# Fitting a Nanobody to an Acidic Helical Surface

The site on the phosphatase-like domain of a *Vibrio* beta-lactamase hydrolase-like protein posed a problem of mixed chemistry. Along one helix, acidic side chains lay beside methionine and leucine, with a strand and a glutamine-rich helix nearby. A binder had to cover nonpolar surface without leaving the neighbouring charges deprived of both water and partners.

Target sequence: MNITKIAENYSVSPQIAVQDIATIKEMGFDGIVCNRPNGEEQGQPLFDELMLEAANQGIDIVAIPMNGPEVTMPMVEQFNQFMQQHQRVLAFCRTGNRSSIIWKAALAVN

Starting nanobody (VHH): QVQLQESGGGLVQAGGSLRLSCTYSGQISSIRAIGWFRQAPGKERETVATIIFSLGKTQYADAVKGRFTISRDNAKDTVYLEMNSLKPEDTAVYYCASVTTSLIGLRWSNWGQGTQVTVSS

Predicted starting complex, target first:
């Protein structure tokens, strides 16, 4: 996995696989944000497949899908609620860029 | 809220069969998955079988593959666990649980009360 640290409590990555979730937990993350909508790429894991493995591993996951760089207020509200409940969060999309954008947007609102 | 209730447990001889039922109620549109779990005395609770509602996709623990089948009956708001070729090692309390939509995360929750399965040799 190619993880980029943004802050002490927030990191981003490209698309993760179902089998990566156990490793993410072992690395000390307690929450995952999926910013990638289903169906962007052939062979992309469905959110519900990732969700099931996250539940089995005891790590929280949420979907806040972003179709592009635009961040809406409902996205920021959901993101902030999730961030408040967790100590170390990994967010992902195709490359990690949308996940970086939402973090910056949420920081500006706070 | 989602409520889950297990039924169908009992005493059965090795090689026998049982069918467990997990009936769900409440905000059932929020359910994304249901799973069966079991806990034997002195052991940690373990996953037995799961079904993802949107996909109908099922997963099984290695110890039960080929012997157990999880299925959903939408008309009865029930998820079944059909257990065949039962072994004494299958003796446990069986629980069902759900993964529901949540703003704060997704985890196995809404645990039922459990139903005892005892397999005699």
């Amino acid at each position: 996995m190619n993880i980029t640290k943004i802050a002490e409590n927030y990191s981003v990555s490209p698309q993760i696989a179902v089998q990566d979730i156990a490793t993410i937990k072992e690395m000390g993350f307690d929450g995952i944000v999926c910013n990638r909508p289903n169906g962007e790429e052939q062979g992309q894991p469905l959110f519900d497949e990732l969700m099931l493995e996250a539940a089995n591993q005891g790590i929280d996951i949420v979907a806040i899908p972003m179709n592009g760089p635009e961040v809406t207020m409902p996205m920021v509200e959901q993101f902030n609620q999730f961030m408040q409940q967790h100590q170390r969060v990994l967010a992902f999309c195709r490359t990690g860029n949308r996940s970086s954008i939402i973090w910056k947007a949420a920081l500006a609102v706070n | 809220q989602v409520q889950l209730q297990e039924s169908g447990g009992g005493l059965v001889q090795a090689g026998g069969s049982l069918r467990l039922s997990c009936t769900y109620s409440g905000q059932i549109s929020s359910i994304r998955a249901i799973g069966w779990f079991r806990q034997a005395p002195g052991k940690e609770r373990e996953t037995v079988a799961t079904i993802i509602f949107s996909l109908g996709k099922t997963q099984y623990a290695d110890a039960v593959k080929g012997r157990f089948t999880i299925s959903r009956d939408n008309a009865k708001d029930t998820v079944y666990l059909e257990m065949n070729s039962l072994k004494p090692e299958d003796t446990a309390v069986y629980y069902c649980a759900s993964v529901t939509t949540s703003l704060i995360g997704l985890r196995w929750s809404n645990w039922g009360q459990g139903t005892q399965v005892t397999v005699s040799s």

All structures and effects described here came from computation, and none from experiment. Residues are numbered sequentially along each chain, not by an antibody scheme. Each candidate was made from, and compared with, the best design so far.

## CDR1 and the acidic helix

The first candidate combined R32H and T50I. Binder Arg32 had formed a salt bridge with target Asp48 and rested against Met51, while binder Thr50 touched target Leu52. Predicted binding was diminished, and no reliable pose emerged. Histidine is shorter than arginine and mostly neutral, so a lost ion pair may have contributed.

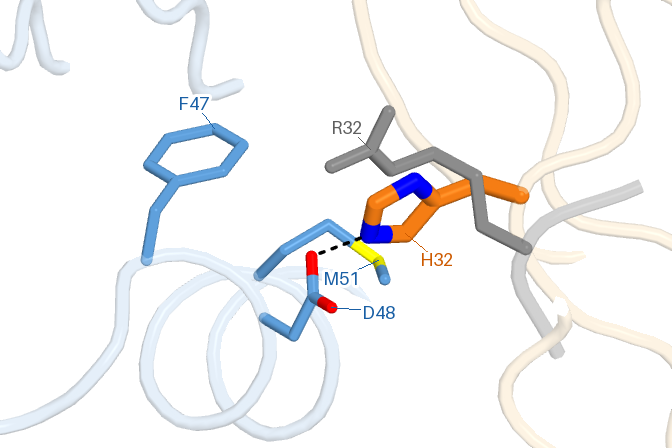
R32H is shown with the old side chain in gray, the new one in orange, and target Phe47, Asp48 and Met51 in blue. Here and below, any dashes link polar atoms that lie close in one sampled model; the text counts only contacts that most of the models share.

R32I replaced the same arginine, while W108L replaced a tryptophan that covered target Leu52 and Ala55 and hydrogen-bonded to Asn56. With these changes, the modelled binder appeared to bind less tightly. Its placement was uncertain, but neither aliphatic replacement could have supplied the original polar bond.

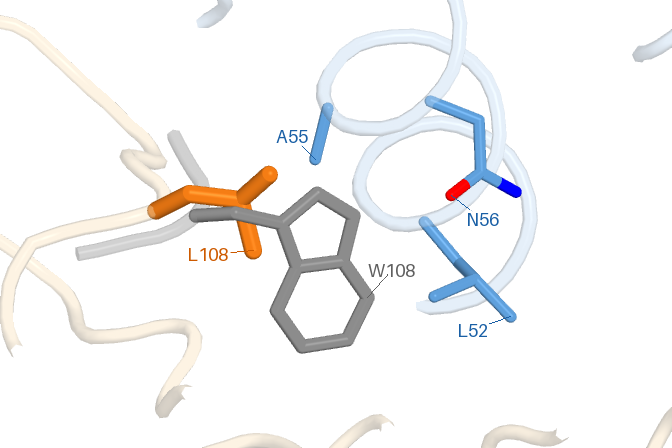
W108L is overlaid on the earlier design's pose, beside target Leu52, Ala55 and Asn56.

R32Y was paired with L106W, which enlarged a leucine lying against target Phe47 and Met51. Introducing both was predicted to lower binding, and the complex was poorly defined. Added bulk may have mattered, although this candidate also lacked the positive charge opposite target Asp48.

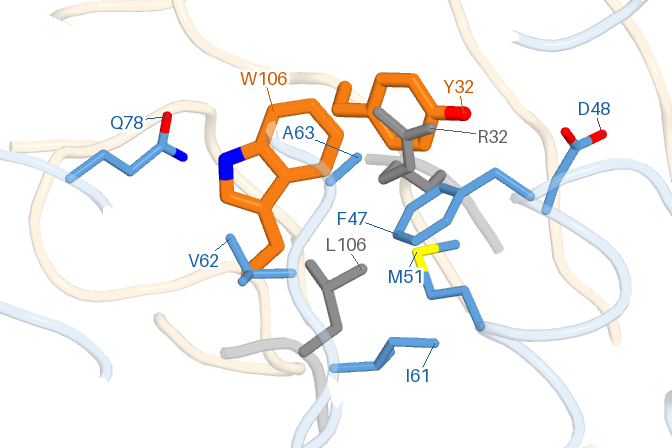
L106W and R32Y appear among target residues including Phe47, Asp48, Met51 and Val62.

## The nonpolar face of the helix

I52Y and W108I altered both sides of a shared contact: binder Ile52 had touched target Asp48 and Leu52, and binder Trp108 also covered that leucine. Afterwards the binder was expected to bind more loosely. No dependable geometry was obtained, but enlarging one side chain while shrinking the other plausibly spoiled their fit.

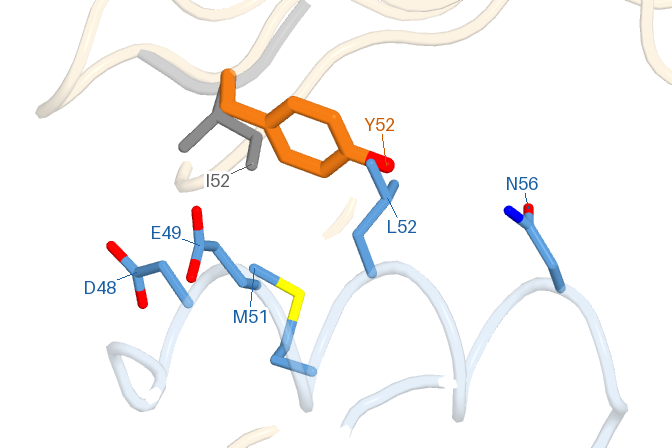
I52Y is superimposed on the earlier design's pose, near target Asp48, Glu49 and Leu52.

V99Y replaced a valine resting on target Met51, and G105R a glycine that grazed target Asp60, Ile61 and Phe82. Modelling suggested that the binder lost affinity, without settling on a pose. Either larger residue may have crowded CDR3 against the target.

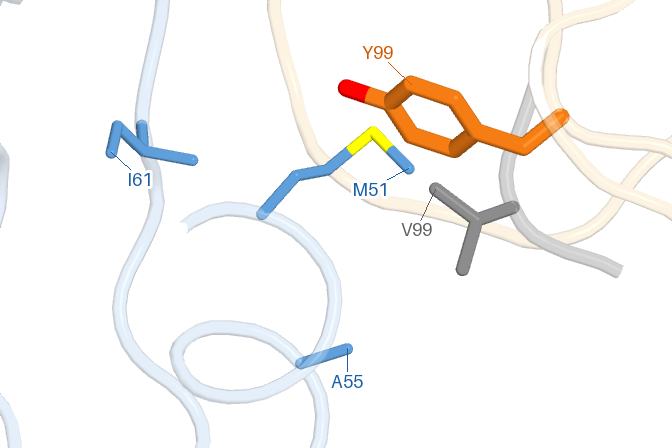
V99Y is shown with target Met51, Ala55 and Ile61.

## The strand and the edges of the site

G105M replaced that glycine alongside R107K, at an arginine salt-bridged to target Asp60. Computed binding was weakened, and the new contacts could not be assigned. Because lysine preserved the charge, the cause may have been its different geometry or the bulk of methionine.

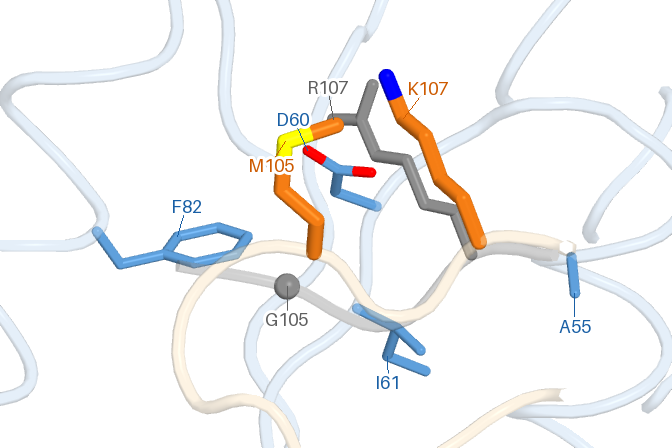
R107K and G105M appear with target Ala55, Asp60, Ile61 and Phe82.

I104L changed a residue touching target Gln85, and R107P again replaced the partner of target Asp60. With this pair, the binder appeared to hold less tightly in the model, which gave no trustworthy orientation. Proline removes the charge and restricts the backbone, either of which could have disturbed the loop.

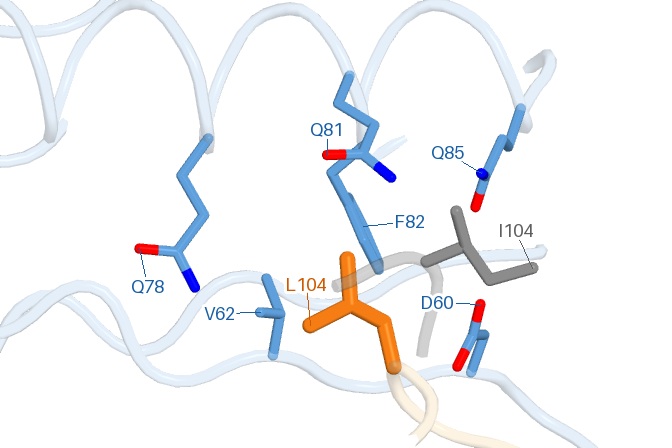
I104L is shown near target Gln78, Gln81, Phe82 and Gln85.

I104L recurred with I52F, which put a ring where isoleucine had met target Asp48 and Leu52. Introducing them lowered predicted binding and left the pose unresolved. Both aromatic replacements at binder position 52 had now accompanied losses, suggesting limited room, although neither was tested alone.

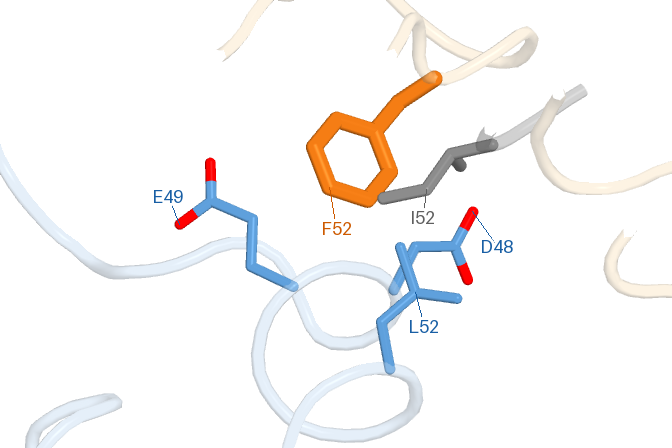
I52F appears beside target Asp48, Glu49 and Leu52.

Q59W enlarged a glutamine that brushed target Leu52 and Asn56, while R107N put a neutral amide opposite target Asp60. After these changes, looser binding was predicted, with no clear binding mode. The missing salt bridge was again a possible cause.

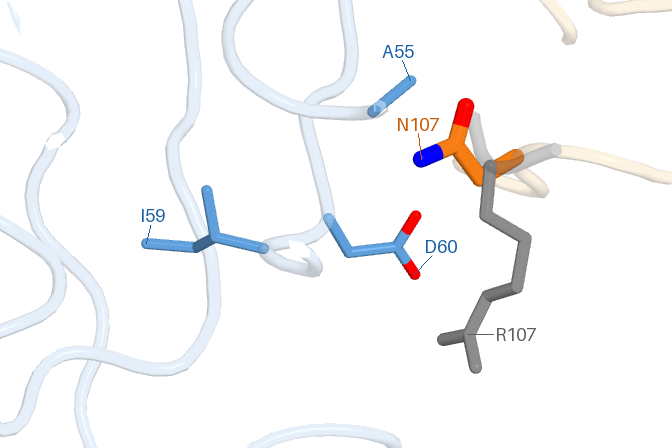
R107N is shown with target Ala55, Ile59 and Asp60.

## CDR2 and the middle of CDR3

S54H replaced a serine hydrogen-bonded to target Asp48, and L106R the leucine on target Phe47 and Met51. Modelling suggested that the binder roughly retained its affinity, and the changes were not kept. Binder His54 only grazed target Asp48, while binder Arg106 lay against target Val62, perhaps offsetting the lost contacts with its long aliphatic stem.

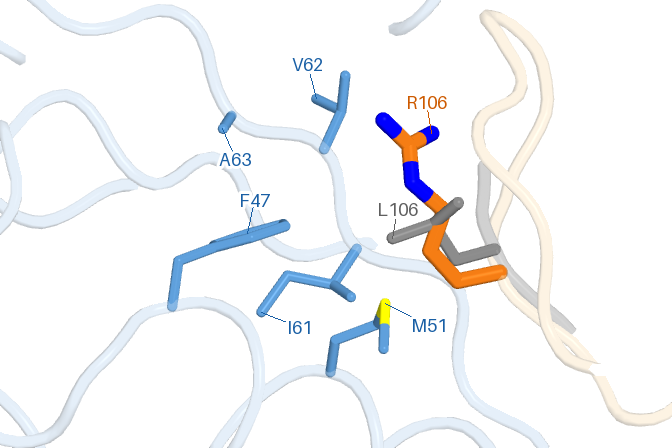
L106R appears among target Phe47, Met51, Ile61, Val62 and Ala63.

S54H was next examined with S102F, at a serine without a stable target contact. Predicted binding was diminished, and the pose was uncertain. Since histidine had been tolerated in the preceding candidate, suspicion fell tentatively on phenylalanine.

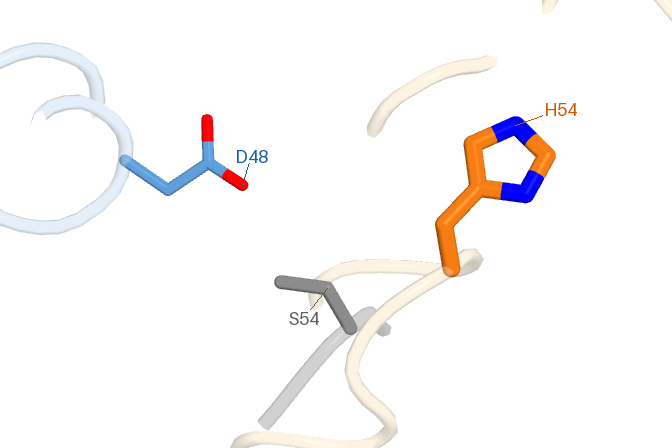
S54H is shown beside target Asp48.

L103Y changed a leucine that skimmed target Val62, Gln78, Gln81 and Phe82, and R107Y the arginine paired with target Asp60. With both tyrosines, the modelled binder appeared to bind less tightly and could not be placed reliably. Every replacement of binder Arg107 had accompanied a loss, consistent with a preference for its guanidinium group.

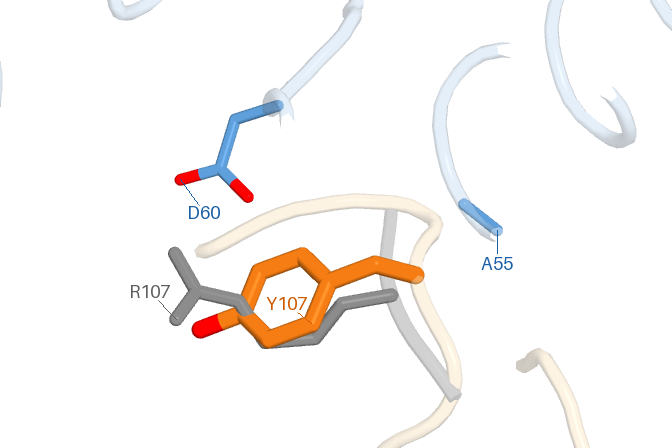
R107Y is overlaid on the earlier design's pose, with target Ala55 and Asp60.

A33L extended an alanine that had no persistent target contact, and L55I reshaped a leucine touching target Leu46. Introducing them was predicted to raise binding, and this candidate replaced the starting nanobody as the best design so far. Binder Leu33 reached target Met51, and binder Ile55 touched target Glu49 as well as Leu46.

Elsewhere, binder Leu106 left target Phe47, gaining contact with target Ala55 and a backbone hydrogen bond to Asp60. Binder Trp108 lost its packing against target Leu52 and its bond to Asn56. Added nonpolar coverage of the helix probably outweighed these losses, though neither change could be credited separately.

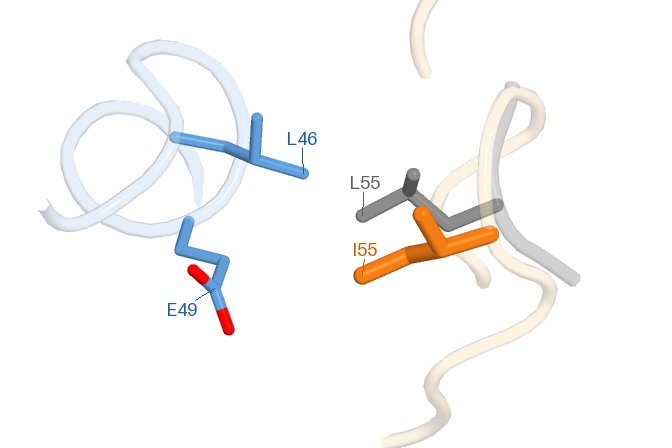
L55I appears with target Leu46 and Glu49.

## CDR3 and the glutamine-rich helix

On this background, G105N replaced the glycine lightly touching the target strand and Phe82. L106G removed a side chain, at a residue that contacted target Met51, Ala54, Ala55 and Asp60 and made backbone hydrogen bonds to Asp60 and Ile61. Afterwards the binder was expected to bind about as before, and the pair was not adopted. Binder Asn105 merely brushed target Asp60 and Ile61, binder Gly106 grazed target Ala55, and binder Ile55 lost target Glu49. These sparser contacts did not explain the tolerance.

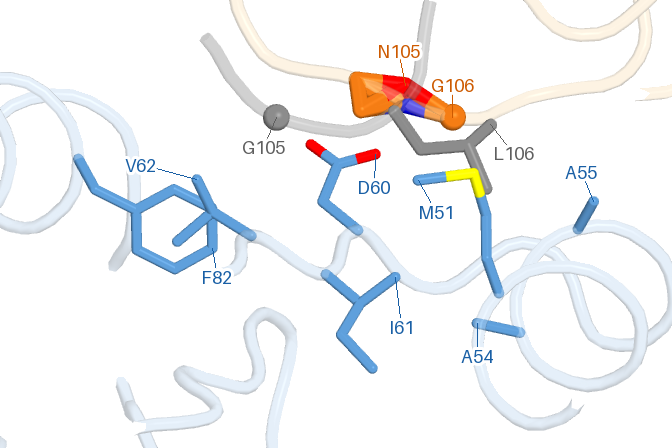
L106G and G105N are shown with target residues including Met51, Ala55, Asp60 and Ile61.

R32L replaced the arginine engaging target Asp48 and Met51, while I104V shortened an isoleucine now resting on target Gln78 and Gln81. Modelling suggested a large loss of affinity and yielded no credible pose. Removal of the salt bridge fitted all the earlier results at binder position 32, although reduced packing by valine may have contributed.

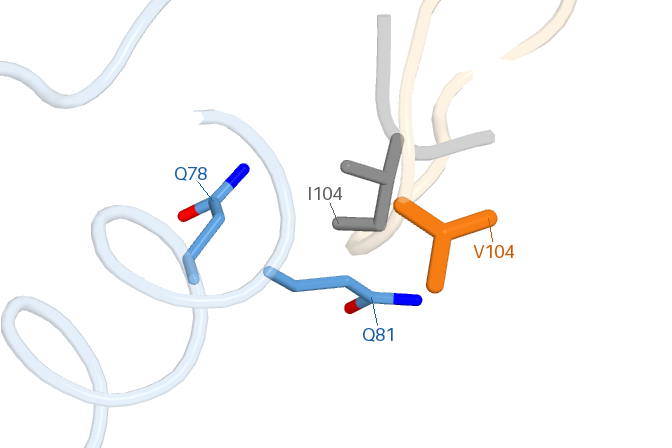
I104V is superimposed on the earlier design's pose, beside target Gln78 and Gln81.

T58A and T100L were examined at two threonines that lacked steady target contacts. Predicted binding was greatly enhanced, and both changes were kept. Binder Ala58 only brushed target Leu52, and binder Leu100 had no stable partner. However, binder Gln59 now packed against target Asn56, and binder Ile104 against target Phe82. The changed residues' own contacts did not explain the gain, which may have come from altered loop conformations.

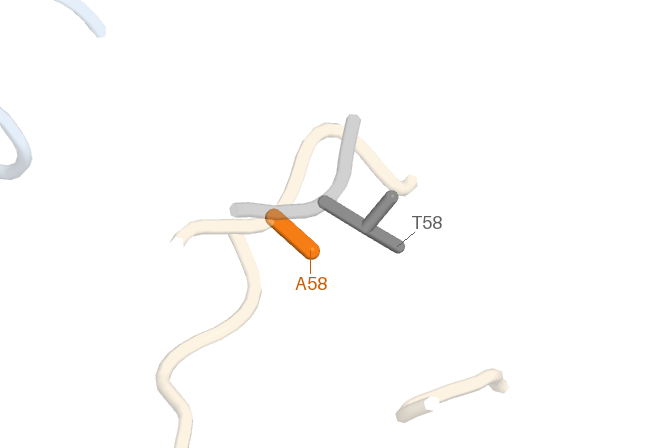
T58A is shown with no target residue near enough to be drawn.

## The interface as a whole

The best design overall carried A33L, L55I, T58A and T100L. It was predicted to bind far better than the starting nanobody, through a confidently modelled interface.

Final sequence: QVQLQESGGGLVQAGGSLRLSCTYSGQISSIRLIGWFRQAPGKERETVATIIFSIGKAQYADAVKGRFTISRDNAKDTVYLEMNSLKPEDTAVYYCASVLTSLIGLRWSNWGQGTQVTVSS

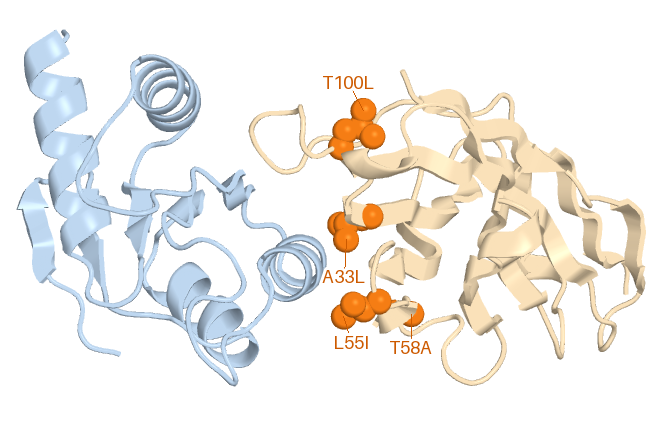
The final complex is shown with the target in pale blue, the binder in pale orange, and side chains differing from the start as orange spheres.

The predictions favored a binder that met the target's acids with positive charges: binder Arg32, Lys57 and Arg107 paired with target Asp48, Glu49 and Asp60, respectively. Around these pairs they favored mostly aliphatic packing, with binder Leu33 and Val99 on target Met51, binder Thr50 and Ile52 on target Leu52, binder Ile55 on target Leu46, and binder Ile104 on the glutamine-rich helix. Binder Gln59 added a hydrogen bond to target Glu53.

Binder position 106 tolerated very different side chains, while binder Ala58 and Leu100 were favored together despite little direct contact. Although paired changes left individual causes uncertain, the predictions argued against replacing binder Arg32 or Arg107, and against aromatic bulk at binder positions 52 and 99.